# Swapping residues in an antibody Fv against ARHGEF33

The starting design was an antibody Fv of 229 residues, modelled against a mostly helical surface of human Rho guanine nucleotide exchange factor 33 (ARHGEF33). Every structure here, and every gain, loss or tie, was estimated by computation rather than measured.

Starting design: VH: QVQLVESGGGVVQPGRSLRLSCTASGFTFSSYYMHWVRQAPAKGLEWVADISYDGRYKQYADSVKGRFTFSRDNSQDTLYLQLNSLRPEDTAVYYCARDSLYETGDDAFDIWGQGTMVTVSS VL: AIRMTQSPSSFSASTGDRVTITCRASQGISNYVAWYQQKSGKAPKFLIYAASTLQSGVPSRFSGSGSGTDFTLTINSLQSEDFATYYCQQYYSYPYTFGQGTRVEIT

Target: KRQTVALELLESERKYVINISLILKIKATFQGSDGKRNSKERSLFPGSLRYLVQQHLDLLHALQERVLKWPRQGVLGDLFLKLTNDENNFLDYYVAYLRDLPECISLVHVVVLKEGDEEIKSDIYTLFFHIVQRIPEYLIHLQNVLKFTEQEHPDYYLLLVCVQRLRVFISHYTLL

Predicted structure:
Amino acid sequence: KRQTVALELLESERKYVINISLILKIKATFQGSDGKRNSKERSLFPGSLRYLVQQHLDLLHALQERVLKWPRQGVLGDLFLKLTNDENNFLDYYVAYLRDLPECISLVHVVVLKEGDEEIKSDIYTLFFHIVQRIPEYLIHLQNVLKFTEQEHPDYYLLLVCVQRLRVFISHYTLL
Amino acid sequence: QVQLVESGGGVVQPGRSLRLSCTASGFTFSSYYMHWVRQAPAKGLEWVADISYDGRYKQYADSVKGRFTFSRDNSQDTLYLQLNSLRPEDTAVYYCARDSLYETGDDAFDIWGQGTMVTVSS
Amino acid sequence: AIRMTQSPSSFSASTGDRVTITCRASQGISNYVAWYQQKSGKAPKFLIYAASTLQSGVPSRFSGSGSGTDFTLTINSLQSEDFATYYCQQYYSYPYTFGQGTRVEIT
């Protein structure tokens, strides 16, 4: 029930973090070469990327500790409250990511076209959009956890706050 | 518990080939980038190659590009490095190493094997 | 390729000494630096990443600092097990490269 949906969230986060870690390696392929000319200050990759990957990784580690040793009244809302707290700046860094992304896509298109590697270009675009989609995916996961959470459960109001924060974020800055 | 074990080293003549293996245990192998790093006798460390968690992306040092081929078999938790057209300057201890990216968010090498010696001499 | 130059190449020290090893990159690499310890006949041991973050299990007498091009590894009170060769490594861009090593020897 709650534990099953929490395990789905954990597995989804594992796959997500593994996938997006690839983008940092791809970035390392281009960093030495894009620092040589007038475009060297303009990055092919959003500036907030490393910070976002680290935050997603921290969430993954916290989820592993919490979900694999699931207590009788397991709580998840505190992890997402910490992630989305104003002092953490996580959502602000996502806004910066979204604002940088169109230019980064355009630059990757030009640079990778010169190299002629269509597979790496497709993978870069896929990974860029996977990061865009992750906040809506968190909302769906948390709504599923909340669905199986009784109002008296210690996680209930924590999850409600998290869901509202993510809904407000999505309505102002990103996707449907 | 977490362990990497290399094998396949030996003494060969220039121009010959060897295949090195590295077997992983104690962690989810398919989540990690893996590397080969070598060290010539009484010399420093030299990065040789890496491979993505799914085997699709590979990078090679210029000194081995075109001669070495890195692969992995995630069903056997094993890495392979095919060393072709070996030269005396390829003489080194070859280490496999785990990329720490999935642990730390940074591309350092957090787990190393004991190494396997490759000697190329006539 | 980004060249990493360590200084000094070797030096002698006594237990209890404060030891400082420097590493200079041929271009700016932000804080994409790791440090390793290698004892004779052994594989390298991971100490520090992101220039200054200690790996779990590494004694607190080790510290790292720096950003950009100049990086430092410090051992505040050298212990008998710390006599080894130390390497810096950049992971800012491919190919990943190591410094040439600094050998810390007993006086």

H: and L: mark the binder's heavy and light chains, each numbered sequentially; target residues have no prefix.

The Fv surrounded Lys25, which formed salt bridges with H:Asp50, H:Asp99 and H:Asp107. Heavy-chain tyrosines covered Ile18 and Leu22, H:Asp106 paired with Arg50, and CDR-L3 lay along Ala28, Thr29 and Gln31. Each mutant was built from and compared with the reference, the best design so far.

## L:Y91Q + L:Y96E

In CDR-L3, L:Tyr91 grazed Arg50 and L:Tyr96 hydrogen-bonded to Lys25. The mutant came out level in the prediction and was not kept. L:Gln91 made no lasting contact, L:Glu96 hardly reached Lys25, and the H:Asp50 salt bridge was lost. Another acid may have had little to offer a lysine already ringed by aspartates.

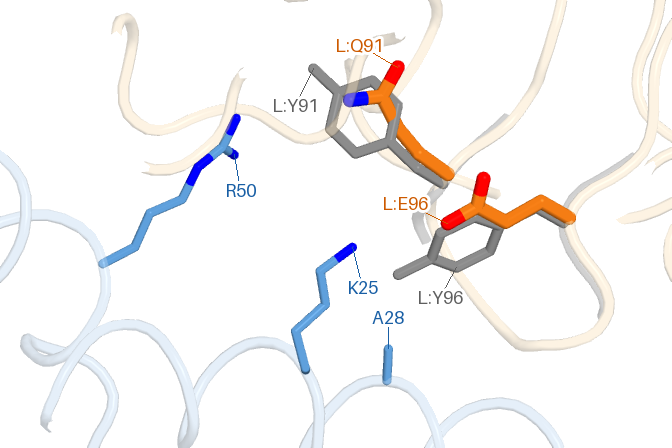
L:Y96E + L:Y91Q near Lys25, Ala28 and Arg50, with old side chains gray, new ones orange and target residues blue. These views use one predicted model apiece and draw its polar contacts as dashes; only those that persist from model to model count as bonds in the text.

## H:Y53N + L:S30W + L:Y92L

H:Tyr53 in CDR-H2 rested on Ile18 and hydrogen-bonded to Asn19. L:Ser30 in CDR-L1 brushed Arg50, while L:Tyr92 held Gln31 through packing and a backbone hydrogen bond. The prediction put this mutant far behind. It could not be placed reliably on the target, so its contacts were uncertain. Removing interface tyrosines was a plausible cause, but no swap could be singled out.

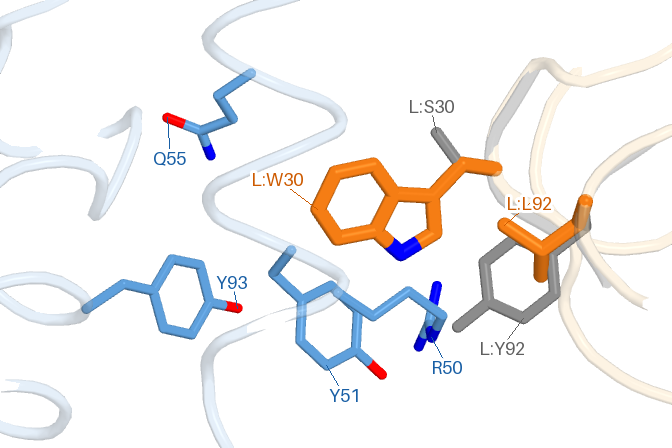
L:Y92L + L:S30W with Arg50, Tyr51, Gln55 and Tyr93, the old binder overlaid on the new pose.

## H:L101F + L:G28D + L:S30D

H:Leu101 in CDR-H3 lay against Ser21 and Lys25. L:Gly28 had no stable partner, and L:Ser30 only skimmed Arg50. This combination came out ahead in the prediction and became the reference.

H:Phe101 spread across Val17, Ser21, Leu24 and Val53, and neighbouring H:Tyr102 gained a hydrogen bond to Gln64. Neither aspartate added a contact. The larger ring probably covered this mostly nonpolar patch better than leucine, although the combined swaps left the credit open.

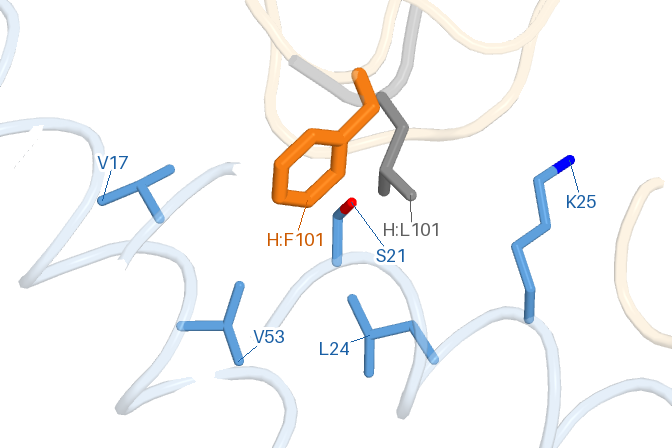
H:L101F among Val17, Ser21, Leu24, Lys25 and Val53.

## H:F101L

This reversal took the ring off Val17, Ser21, Leu24 and Val53 while leaving both new aspartates. In the prediction it fell behind. Leucine returned to Ser21 and Lys25, and H:Tyr102 lost its bond to Gln64. The single swap showed that phenylalanine itself mattered, most likely through its broader hydrophobic contact.

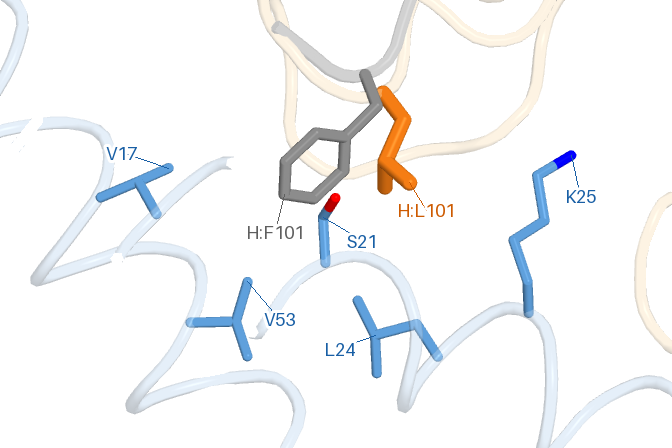
H:F101L with Val17, Ser21, Leu24, Lys25 and Val53.

## H:Y53W + H:F101L

H:Tyr53 touched Ile18 and Leu22 and bonded to Asn19, while H:Phe101 covered the patch around Val53. The pair came out behind in the prediction. H:Trp53 kept only Ile18, and H:Leu101 again settled on Ser21 and Lys25. Leucine alone could have explained the setback, and tryptophan did not rescue it.

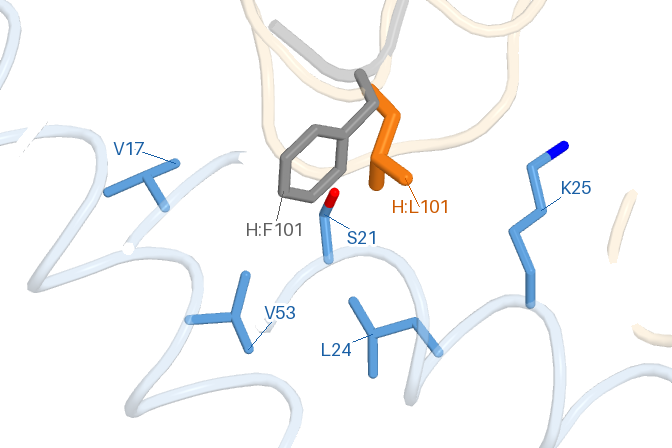
H:F101L beside Val17, Ser21, Leu24, Lys25 and Val53.

## H:Y33W + L:Y32W

H:Tyr33 in CDR-H1 leaned on Leu22 and Lys25, and L:Tyr32 in CDR-L1 on Arg50. The predicted result was about even, so the reference stayed. Both tryptophans kept those contacts, with H:Trp33 adding a hydrogen bond to Ser21 and L:Trp32 reaching Leu24. Losses elsewhere, including H:Phe101 against Val17 and the bond from H:Tyr57 to Asp123, may have offset these gains.

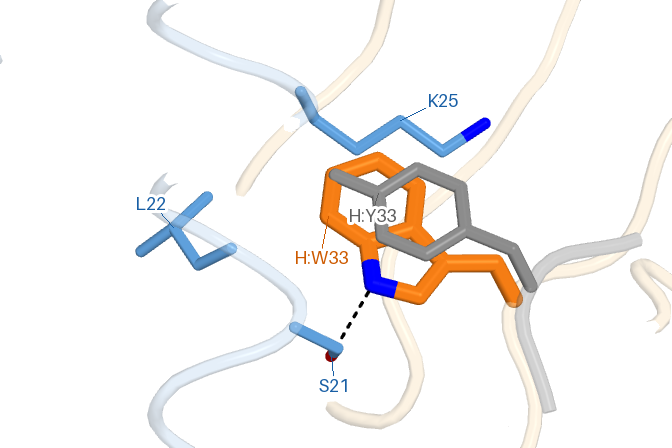
H:Y33W with Ser21, Leu22 and Lys25.

## H:S31Y + H:Q59Y + H:T104Q

One swap fell in each heavy-chain CDR. H:Ser31 touched Ile18, H:Gln59 scarcely met Thr29, and H:Thr104 grazed Gln54 and Leu57. The mutant edged slightly ahead in the prediction, and all its swaps were carried forward.

H:Tyr31 kept Ile18 and added packing and a hydrogen bond with Arg14. H:Tyr59 settled on Thr29, and the backbone of H:Gln104 bonded to Gln54. The tyrosines' reach may have extended the interface, but neither was tested alone.

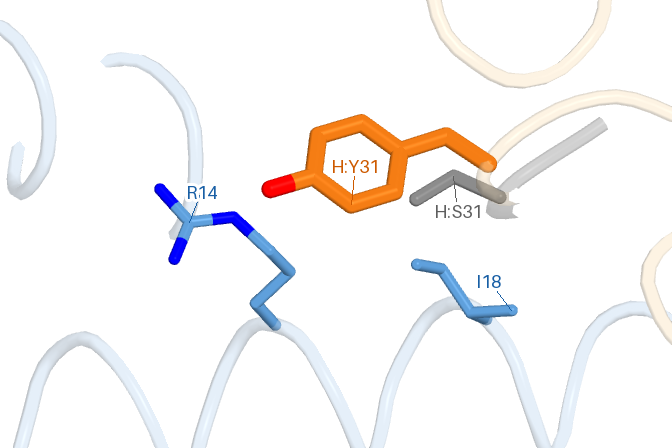
H:S31Y next to Arg14 and Ile18.

## H:F101V + H:G105Y + L:Y96D

H:Phe101 sat on Val17, Ser21 and Val53, H:Gly105 lightly touched Gln54 and Leu57, and L:Tyr96 bonded to Lys25. This set landed far behind in the prediction. H:Val101 made only glancing contacts and L:Asp96 no steady ones, although H:Tyr105 packed against and bonded to Gln54. Valine was probably too short for the patch, consistent with the leucine results, but the other swaps could have contributed.

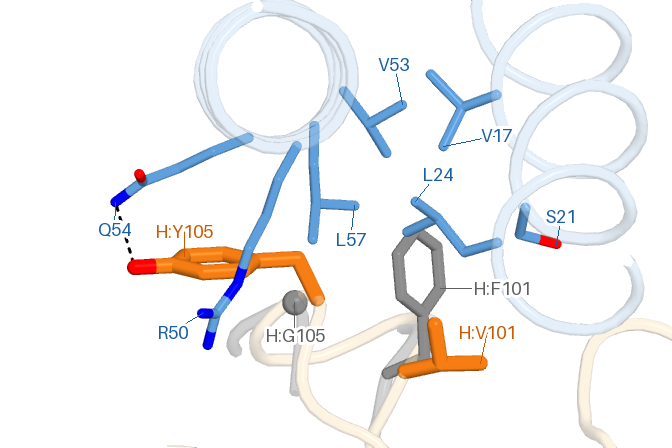
H:F101V + H:G105Y with Val17, Ser21, Val53, Gln54 and Leu57.

## H:Y33W + L:Q27E + L:D28G

In this reference H:Tyr33 touched Lys25. L:Gln27 in CDR-L1 hydrogen-bonded to Ser33 and to the backbone of Gln31 and Ser33, and L:Asp28 had no regular partner. The prediction was roughly a tie, and nothing was kept. H:Trp33 added Ser21 and Leu22, L:Glu27 met Gly32 and bonded to the Ser33 backbone, and L:Gly28 stayed unengaged. H:Gln104 lost its bond to Gln54, so gains and losses possibly balanced.

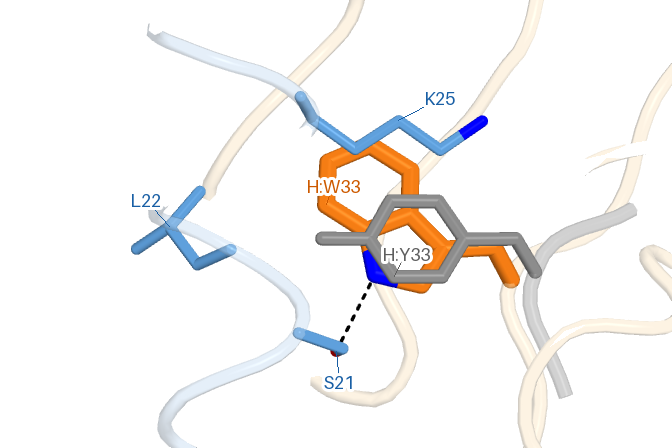
H:Y33W against Ser21, Leu22 and Lys25.

## H:Y33W + L:D30S

H:Tyr33 rested on Lys25, and L:Asp30 lay at the fringe of Arg50. The mutant finished level in the prediction and was set aside. H:Trp33 again gained Ser21 and Leu22. L:Ser30 had no lasting contact, and both L:Asn31 and L:Tyr32 let go of Arg50. The aspartate may have helped hold that arginine near CDR-L1.

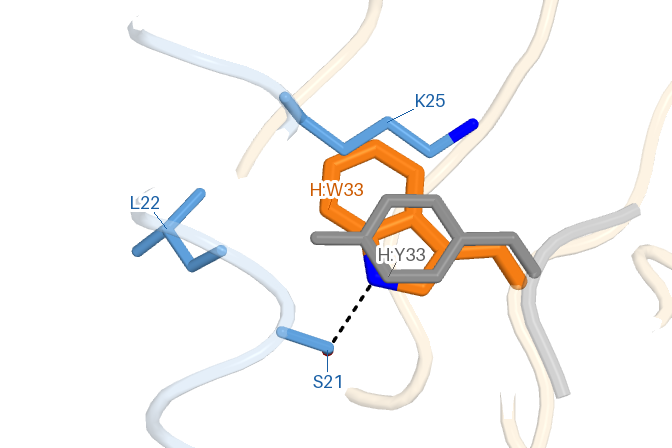
H:Y33W alongside Ser21, Leu22 and Lys25.

## L:D28G

L:Asp28 had no persistent contact with the target. Replacing it left the prediction essentially unchanged, and the reference kept aspartate. Glycine made no steady contact either, suggesting that this position contributed little directly.

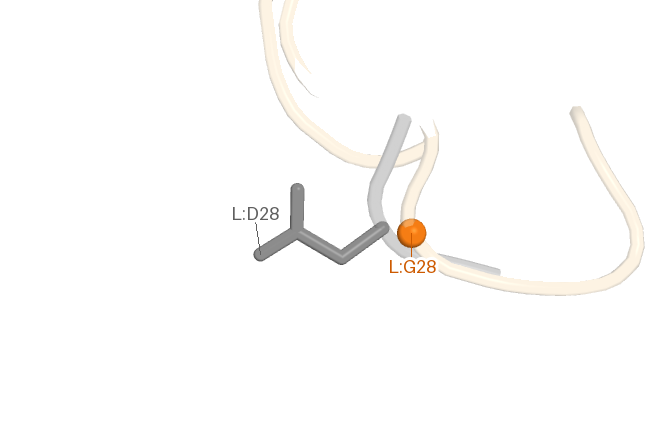
L:D28G, with no target residue near enough to draw.

## H:Y33W + L:Q27E

H:Tyr33 lay on Lys25, and L:Gln27 bonded to the target loop at Gln31 and Ser33. The pair came out slightly ahead in the prediction and became the reference.

H:Trp33 covered Leu22 and Lys25 and bonded to Ser21, as suits a broad ring with an NH donor. L:Glu27 touched Gly32 and bonded to both the side chain and backbone of Ser33, while H:Phe101 regained Leu24. Earlier mutants with H:Trp33 had only tied, including one that differed from this solely by L:D28G, so the benefit appeared small and dependent on context.

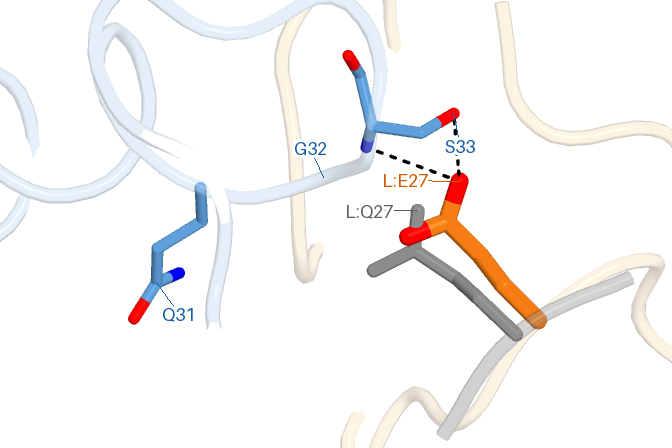
L:Q27E by Gln31, Gly32 and Ser33.

## L:Y94S

L:Tyr94 in CDR-L3 packed against Lys25, Ala28 and Thr29 and shared a backbone-to-backbone hydrogen bond with Ala28. Serine came out about even in the prediction and was not adopted. It preserved that bond and the Thr29 contact, while Lys25 traded its H:Asp107 salt bridge for a hydrogen bond with H:His35. The backbone seemed to matter more here than the ring.

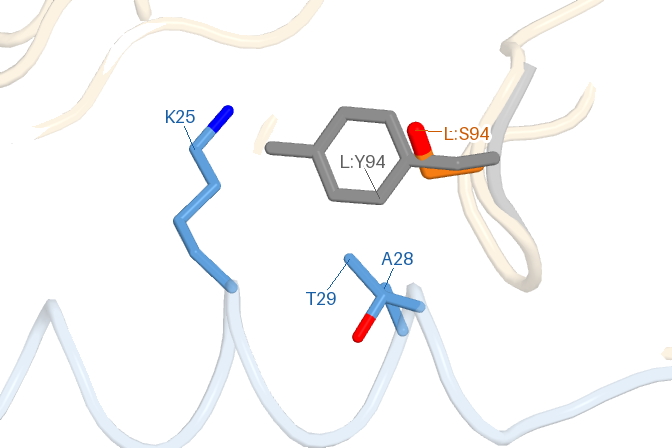
L:Y94S near Lys25, Ala28 and Thr29.

## H:Q104T + L:E27Q + L:S93D

H:Gln104 only brushed Gln54 and Leu57, L:Glu27 held Gly32 and Ser33, and L:Ser93 touched Gln31 and bonded to its backbone. The mutant slipped slightly behind in the prediction. H:Thr104 remained peripheral, L:Gln27 merely grazed Gly32, and L:Asp93 touched Gln31 without the bond. Losing hydrogen bonds to the target loop was a likely cause, though the swaps were not separated.

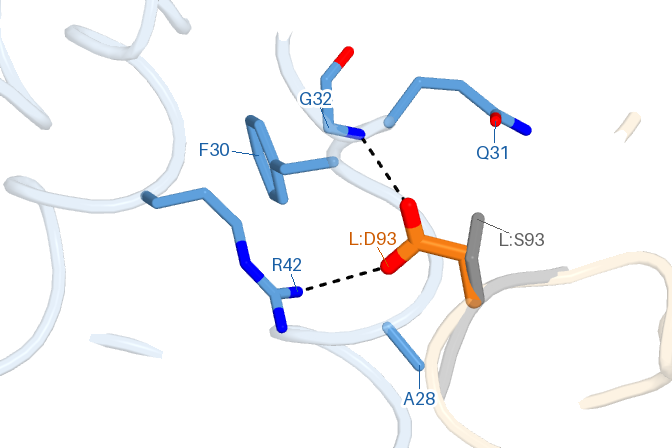
L:S93D with Ala28, Phe30, Gln31, Gly32 and Arg42.

## The final design

The best design was the reference established by H:Y33W + L:Q27E. Relative to the start, it carried H:S31Y + H:Y33W + H:Q59Y + H:L101F + H:T104Q + L:Q27E + L:G28D + L:S30D. It came out far ahead of the start in the prediction, with a confidently modelled interface.

Final design: VH: QVQLVESGGGVVQPGRSLRLSCTASGFTFSYYWMHWVRQAPAKGLEWVADISYDGRYKYYADSVKGRFTFSRDNSQDTLYLQLNSLRPEDTAVYYCARDSFYEQGDDAFDIWGQGTMVTVSS VL: AIRMTQSPSSFSASTGDRVTITCRASEDIDNYVAWYQQKSGKAPKFLIYAASTLQSGVPSRFSGSGSGTDFTLTINSLQSEDFATYYCQQYYSYPYTFGQGTRVEIT

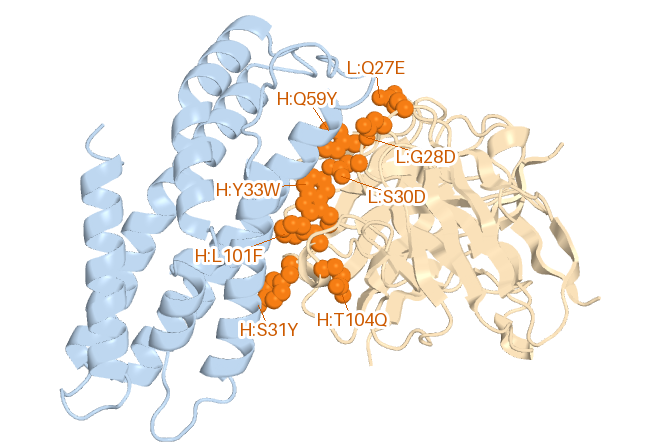
The whole final complex, with the target pale blue, the binder pale orange and side chains changed from the start as orange spheres.

## What the predictions favored

The clearest preference was for phenylalanine at H:101, over Val17, Leu24 and Val53. Around it, the final design retained H:Asp50, H:Asp99 and H:Asp107 at Lys25, H:Asp106 at Arg50, and tyrosines at H:53, H:57 and H:102 along Ile18 and Leu22. Their importance was inferred from contacts, since none was swapped alone.

Smaller predicted gains came with combinations that included aromatics at H:31, H:33 and H:59 and glutamate at L:27. The Gln31 to Ser33 loop appeared to favor hydrogen-bonding partners such as L:Glu27 and L:Ser93, whereas L:28 and L:94 tolerated smaller residues.

The predictions argued against smaller aliphatic side chains at H:101 and, with less certainty about the cause, against removing H:Tyr53 and L:Tyr92 while adding bulk at L:30. Neither mutant with an extra acid at L:96, near Lys25, came out ahead.